Designing a Minibinder for a Stress Responsive A/B Barrel Domain

The target is a stress responsive A/B barrel domain from Ferrithrix thermotolerans, and the binder is a 93-residue miniprotein.

Target sequence: MEAPHGGCNDLPDIEPTEKGWAVITHCALFSFQDGTSEEDVRRLSDALSHLPDLIPEIKGFRHGTGANLPTTTSDYGVVVEFESLDDYKIYASHPEHLKAIEQYLKPILKERSAIQFEH

Starting binder: QSSSRSFIMISFMFDINGKTYIVEVGAYGNGEYEAHVIDFNKGKYSEFKLSEEALKYFKELINLGNLSPEEREKKLKEFKELLRKLLEKLLKQ

Predicted complex (target, then binder):
């Protein structure tokens, strides 16, 4: 188990899955279309921020606009953690997740990259 | 029993005729591969069968050891196009 990652600041409800690599991390990066306004991004951010309250399977959720660094190549990032692959699958097809994507992401999205991995 | 099933899955979003899909392709440490499609209109997560060509390409992608960032990006785009063609074909059935 990795204590250095800040065990005291861990999300307390996501504690070491017993044996077996139960934690799944989903990472997504977005680039937005030219002409996307700050208000469009704020609406996306607000919609995403509500998902943990609506989808109990989410055990960790972080998101935000990219930092103004020379090496930053994407406009927005999302990291979501789950206790199992089955929980990820529930999230992935959850009506609230699909609604947020269709209503707030798709209209401003230029490119999306995403990966899921077991930790 | 598998004690440590290494697992990695990549996904892509598509717009086909105004409808949104996400296709996911994953590999396990035991050599098995799987793919799924999320159909936004049906709200369904279901199996997606890869062609031999797509599977071969995926295997090359997950072995990214000596590729430059530019080479990786190119291969990801090509793989995404292979998946798009396969998805379009399956939707026409």

The site combines a target strand, running from Arg112 to Glu118, with a helical surface that includes Tyr88, Ala92 and Leu98. All structures and binding effects here come from computation rather than measurement. Each candidate is built from the best design so far, the incumbent, and compared with it. Replacements are always in the binder.

The first candidate has valine in place of Phe7 and isoleucine in place of Thr20. Phe7 rests against target Leu85, Phe117 and Glu118, while Thr20 hydrogen-bonds to target Glu102 and Lys106. The predicted consequence is a large loss, with no reliable complex. Valine has less reach and isoleucine lacks a hydroxyl, so either may be responsible.

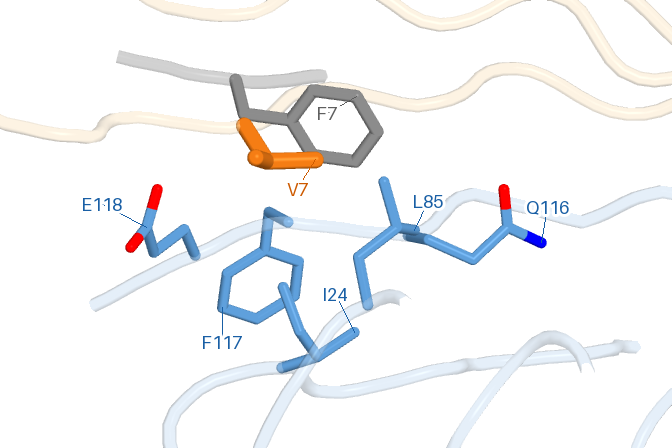
Valine in place of Phe7 near target Leu85 and Phe117, with the old side chain gray, the new one orange and target residues blue. These views use one predicted model apiece and draw its polar contacts as dashes; the text goes by what most predictions agree on, which may be fewer bonds.

The next has glutamine in place of Ser4, histidine in place of Met13, and leucines in place of Phe7 and Phe40. Ser4 has no lasting contact, Met13 meets target Leu109 and Arg112, and Phe40 covers target Leu98, Ile101 and Glu102. Predicted binding shifts sharply for the worse, and the binder's placement is uncertain. Several nonpolar contacts change together, obscuring the cause.

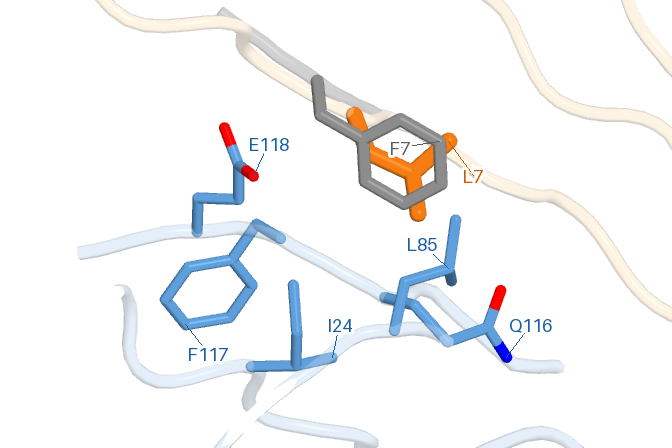
Leucine in place of Phe7, beside target Leu85 and Phe117.

Another puts phenylalanine in place of Ile8, histidine in place of Gly18, proline in place of Glu24 and serine in place of His36. Ile8 lies against target Ile115, and Glu24 hydrogen-bonds to target Tyr88. Gly18 and His36 graze target Lys106 and Lys89, respectively. This variant performs far worse in prediction, yielding no dependable complex. Proline could both distort the strand and remove the bond to Tyr88.

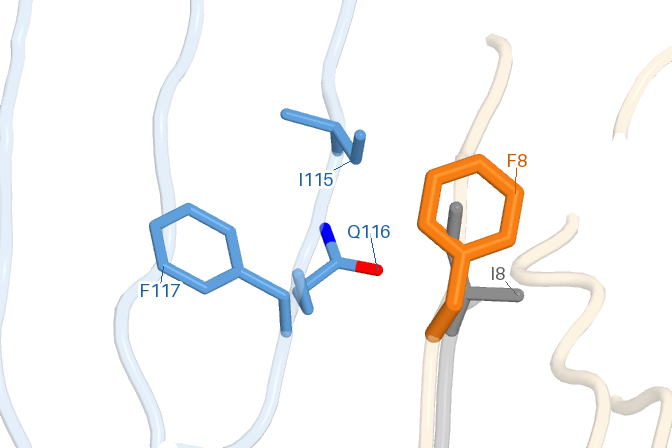
Phenylalanine in place of Ile8, near target Ile115 and Phe117.

Valine in place of Met13 comes with glutamate in place of Asp15, which forms a salt bridge with target Lys106. The binder is expected to bind much worse, and its position is unresolved. Glutamate preserves the charge, so losing methionine's reach toward target Leu109 and Arg112 is a plausible cause.

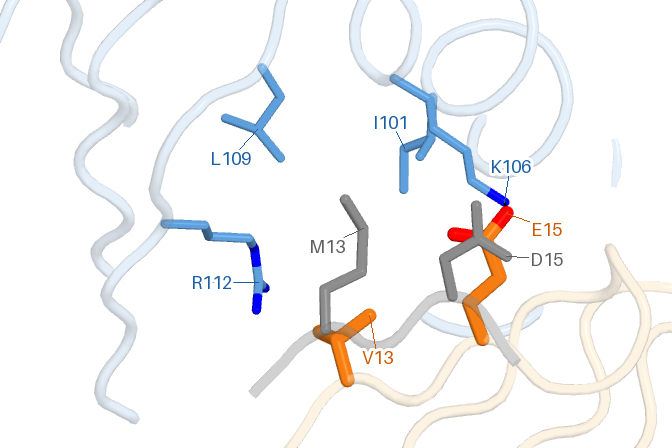
Valine in place of Met13 and glutamate in place of Asp15, near target Lys106, Leu109 and Arg112.

Leucine in place of Ile8 and isoleucine in place of Phe40 alter the residues facing target Ile115 and Leu98, respectively. A large loss is predicted, without a credible complex. Both sites stay hydrophobic, suggesting that shape matters at one or both.

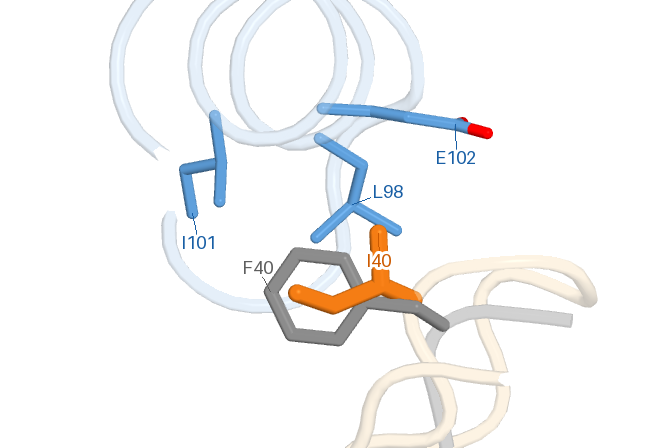
Isoleucine in place of Phe40, near target Leu98, Ile101 and Glu102.

The next candidate has leucines in place of Phe7 and Phe58, and alanines in place of Phe40 and Gly43. Phe7 and Phe40 make the contacts already described, Gly43 brushes target Ser93 and Leu98, and Phe58 has no regular partner. Predicted binding stays about where it was, and the incumbent remains. Leu7 still meets target Leu85, Ala40 retains Leu98, and Ala43 edges toward Pro95. Binder Ile38 also reaches Leu98, and binder Glu34 forms a salt bridge with target Lys89. These additions may offset the missing rings.

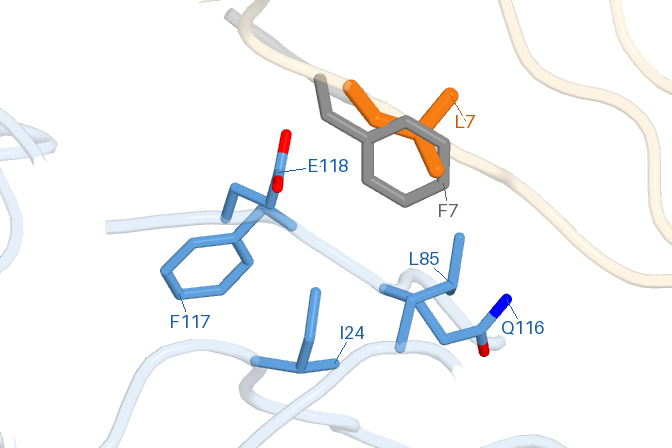
Leucine in place of Phe7, with target Leu85, Phe117 and Glu118.

Now leucine stands in place of Met13, valine in place of Gly43, and tryptophans in place of Lys19 and Tyr45. Met13 reaches target Arg112, Lys19 and Gly43 make only glancing contacts, and Tyr45 lies on target Lys89 and Ala92. The variant fares far worse computationally, with no trustworthy placement. Added bulk may crowd the helical surface.

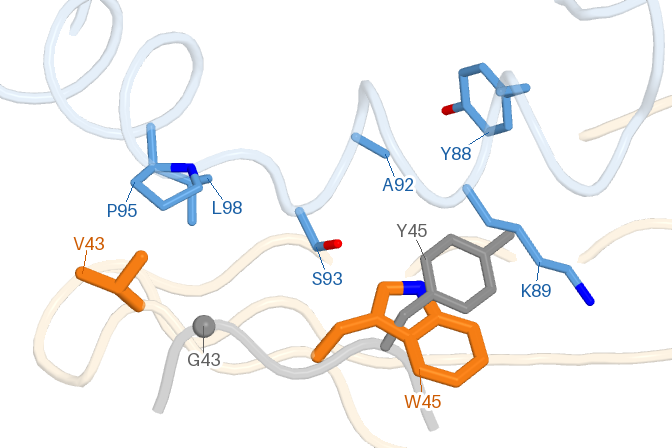
Tryptophan in place of Tyr45 and valine in place of Gly43, near target Lys89, Ala92 and Pro95.

Another combines valine in place of Phe7, methionine in place of Glu34, leucine in place of Phe40 and tryptophan in place of Tyr45. Glu34 only skims target Leu85, while the three aromatic residues press against the target. Expected binding ends up much worse, with no settled complex. Val7, Leu40 and Trp45 each recur in poor candidates, but none has been tested alone.

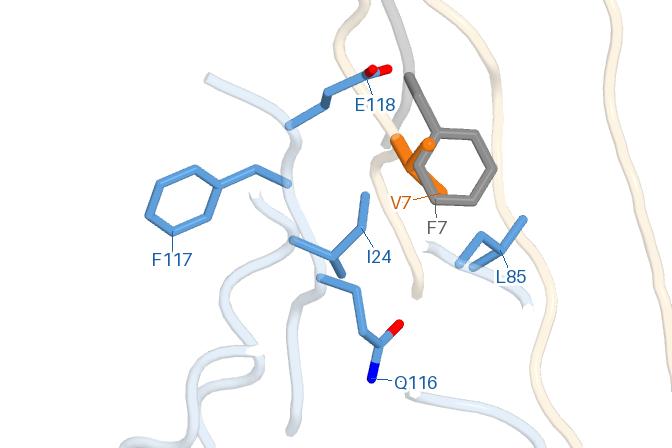
Valine in place of Phe7, near target Ile24, Leu85 and Phe117.

Aspartate in place of Glu24 shortens the side chain bonded to target Tyr88. It comes with glutamate in place of the binder's own Lys89, which has no stable target contact. The prediction is a gain, and this candidate becomes the incumbent. Asp24 keeps its bond, binder Ser11 gains one to target Gln116, and binder Glu34 pairs with target Lys89, although binder Ile8 loses its packing on target Ile115. The shorter acid may let the sheet settle closer, but the charge reversal could also contribute.

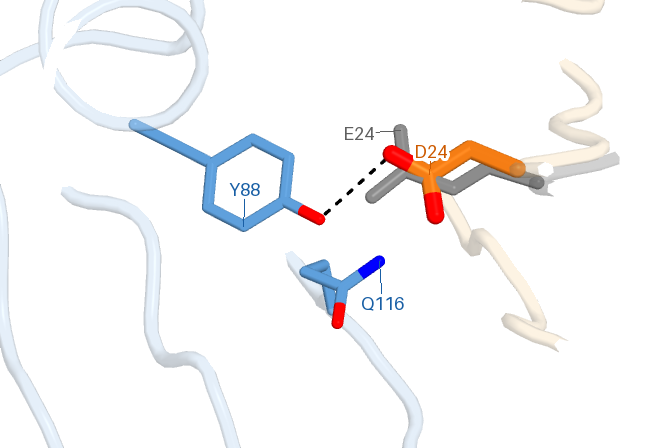
Aspartate in place of Glu24, beside target Tyr88 and Gln116.

The next has threonine in place of Ser6, methionine in place of Ile8, aspartate in place of Ser11 and glutamate in place of Asp15. Ser6 and Ile8 scarcely meet the target, Ser11 bonds to target Ala114 and Gln116, and Asp15 pairs with target Lys106. Modelled binding shifts unfavorably. Glu15 keeps its salt bridge and Asp11 forms one with target Arg112, but the Ser11 bond to Gln116 disappears. Binder Met13 also leaves Arg112, and binder Asp24 leaves Tyr88. The new charge pair apparently cannot repay these losses.

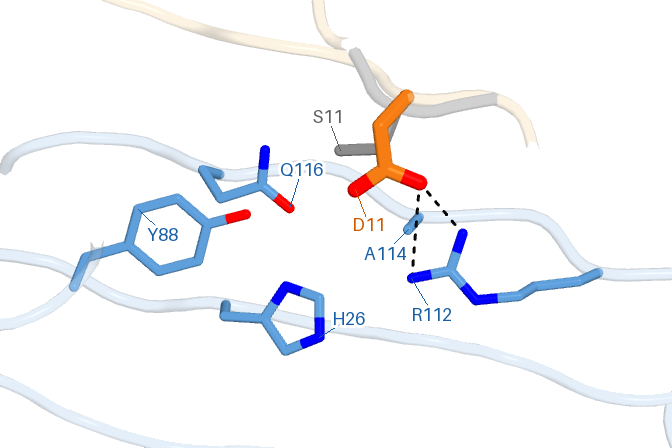
Aspartate in place of Ser11, near target Arg112, Ala114 and Gln116.

Another has asparagine in place of Gln1, valine in place of Ile38, serine in place of Phe40 and alanine in place of Gly43. Gln1 has no consistent partner, Ile38 meets target Ala92 and Ser93, Phe40 covers target Leu98, Ile101 and Glu102, and Gly43 makes marginal contact. This variant performs better in prediction and becomes the incumbent. Val38 adds target Leu98, Ser40 retains only Leu98, Ala43 nestles against target Pro95, and binder Met9 reaches target Tyr88. Smaller side chains at 38 and 40 may allow closer seating, though no replacement is isolated.

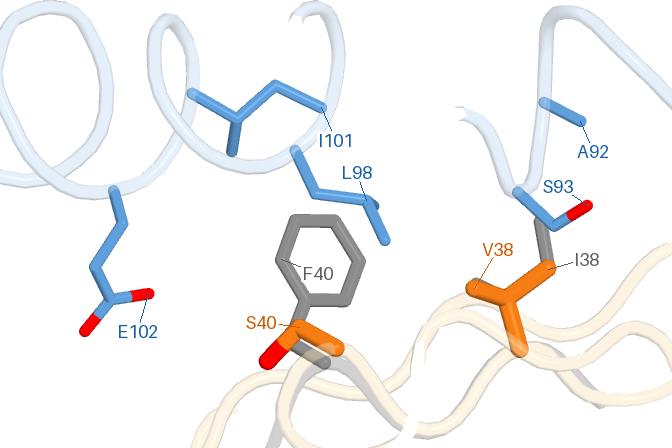
Valine in place of Ile38 and serine in place of Phe40, near target Ala92, Ser93 and Leu98.

Proline in place of Arg5 joins histidine in place of Ile8, leucine in place of Met9 and lysine in place of Tyr28. Of these, only Met9 is closely engaged, lying against target Tyr88 and Gln116. Binding is expected to be far worse, and no clear complex emerges. Branched leucine may fit poorly where flexible methionine sits.

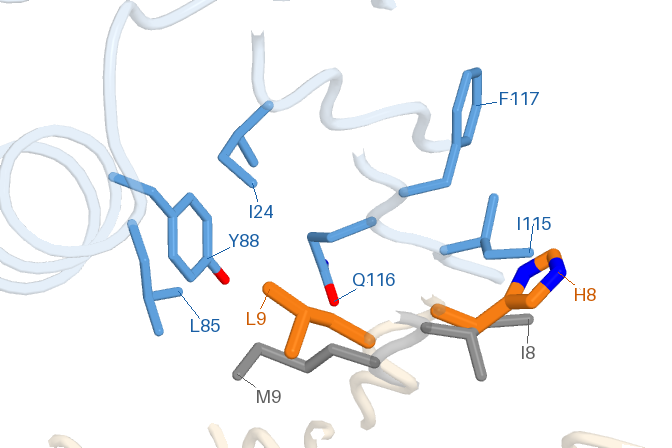
Leucine in place of Met9 and histidine in place of Ile8, near target Tyr88, Ile115 and Gln116.

Leucine in place of Ile10, which grazes target Ala114 and Ile115, comes with aspartate in place of Asn30, which has no persistent contact. The computed result is a loss. Leu10 and binder Ile8 now pack against Ile115, but binder Ser11 trades its bond to target Gln116 for one to Arg112. That exchange may outweigh the extra packing.

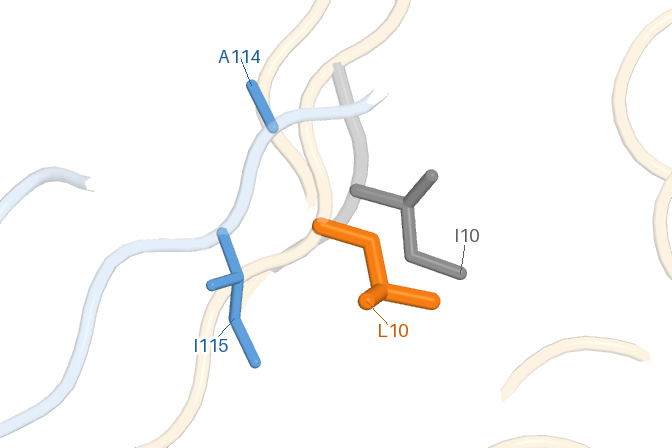
Leucine in place of Ile10, beside target Ala114 and Ile115.

The next has leucine in place of Met9, glutamine in place of Lys19, tryptophan in place of Thr20 and glutamate in place of Tyr45. Met9 meets target Tyr88, Lys19 brushes Lys106, Thr20 bonds to Glu102 and Lys106, and Tyr45 covers Lys89 and Ala92. Predicted binding falls steeply, leaving the placement in doubt. Disturbing three established contact sites together is probably too much.

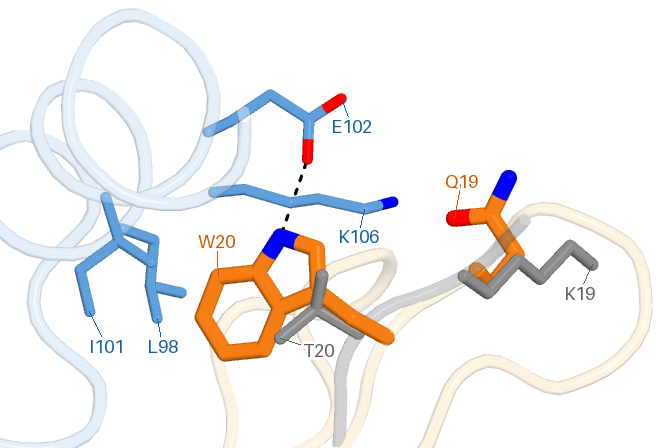
Tryptophan in place of Thr20 and glutamine in place of Lys19, near target Glu102 and Lys106.

Asparagine in place of Phe7 and arginine in place of Met9 change the residues resting on target Leu85 and Tyr88, respectively. The variant performs far worse in modelling, without a convincing complex. Burying polar groups against these largely nonpolar side chains is likely costly.

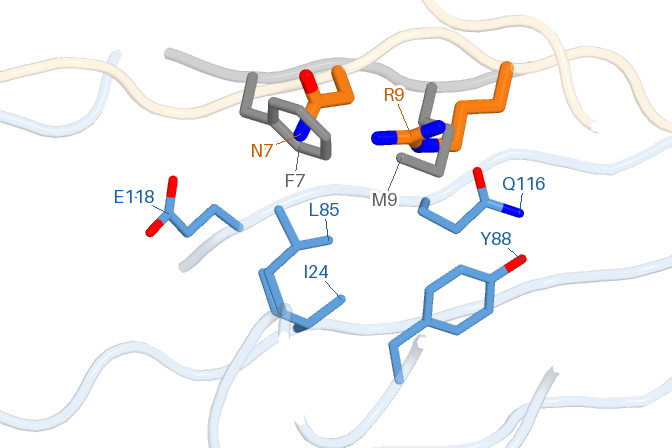
Asparagine in place of Phe7 and arginine in place of Met9, near target Leu85, Tyr88 and Gln116.

Leucine in place of Ile10, at the fringe of target Ile115, now accompanies aspartate in place of Asn17, which has no steady partner. The binder ends up with worse predicted binding. Again Leu10 packs against Ile115, and binder Ser11 switches from target Gln116 to Arg112. The repetition implicates leucine, although both candidates also add an aspartate.

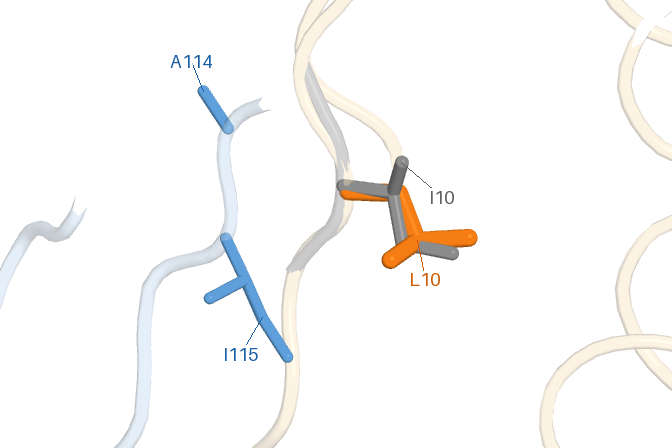
Leucine in place of Ile10, shown with target Ala114 and Ile115.

The best design carries forward Asn1, Asp24, Val38, Ser40, Ala43 and Glu89. It is predicted to bind far better than the starting binder, through a confidently modelled interface.

Final binder: NSSSRSFIMISFMFDINGKTYIVDVGAYGNGEYEAHVVDSNKAKYSEFKLSEEALKYFKELINLGNLSPEEREKKLKEFKELLRKLLEELLKQ

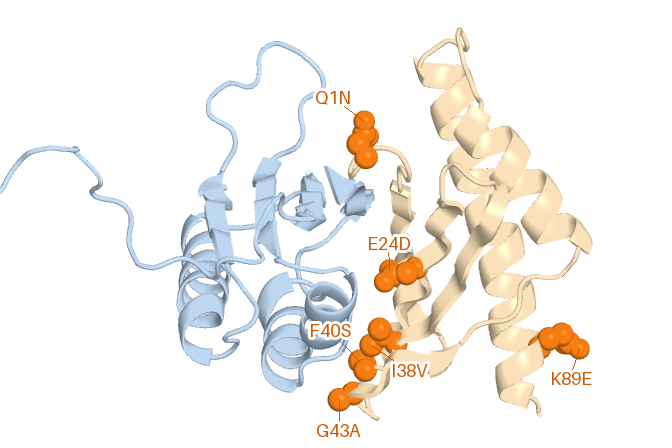
The whole final complex, with the target pale blue, the binder pale orange and side chains that differ from the start as orange spheres.

The predictions favor a binder that extends the target's sheet, with backbone bonds from positions 7, 9 and 11 to target Glu118, Gln116 and Ala114. They favor phenylalanine, or perhaps leucine, at 7 against target Leu85, and methionines at 9 and 13 against Tyr88 and Arg112. The preferred polar partners are Ser11 for target Gln116, an acid at 15 for Lys106, Thr20 for Glu102 and Lys106, Asp24 for Tyr88, and Glu34 for Lys89. On the helical surface, they favor small Val38, Ser40 and Ala43 around target Ala92, Pro95 and Leu98, with Tyr45 over Lys89 and Ala92.

They discourage leucine at 10, aspartate at 11, polar groups at 7 and 9, proline at 24, and added bulk at 20, 43 or 45. Since every candidate combines replacements, these preferences remain inferences.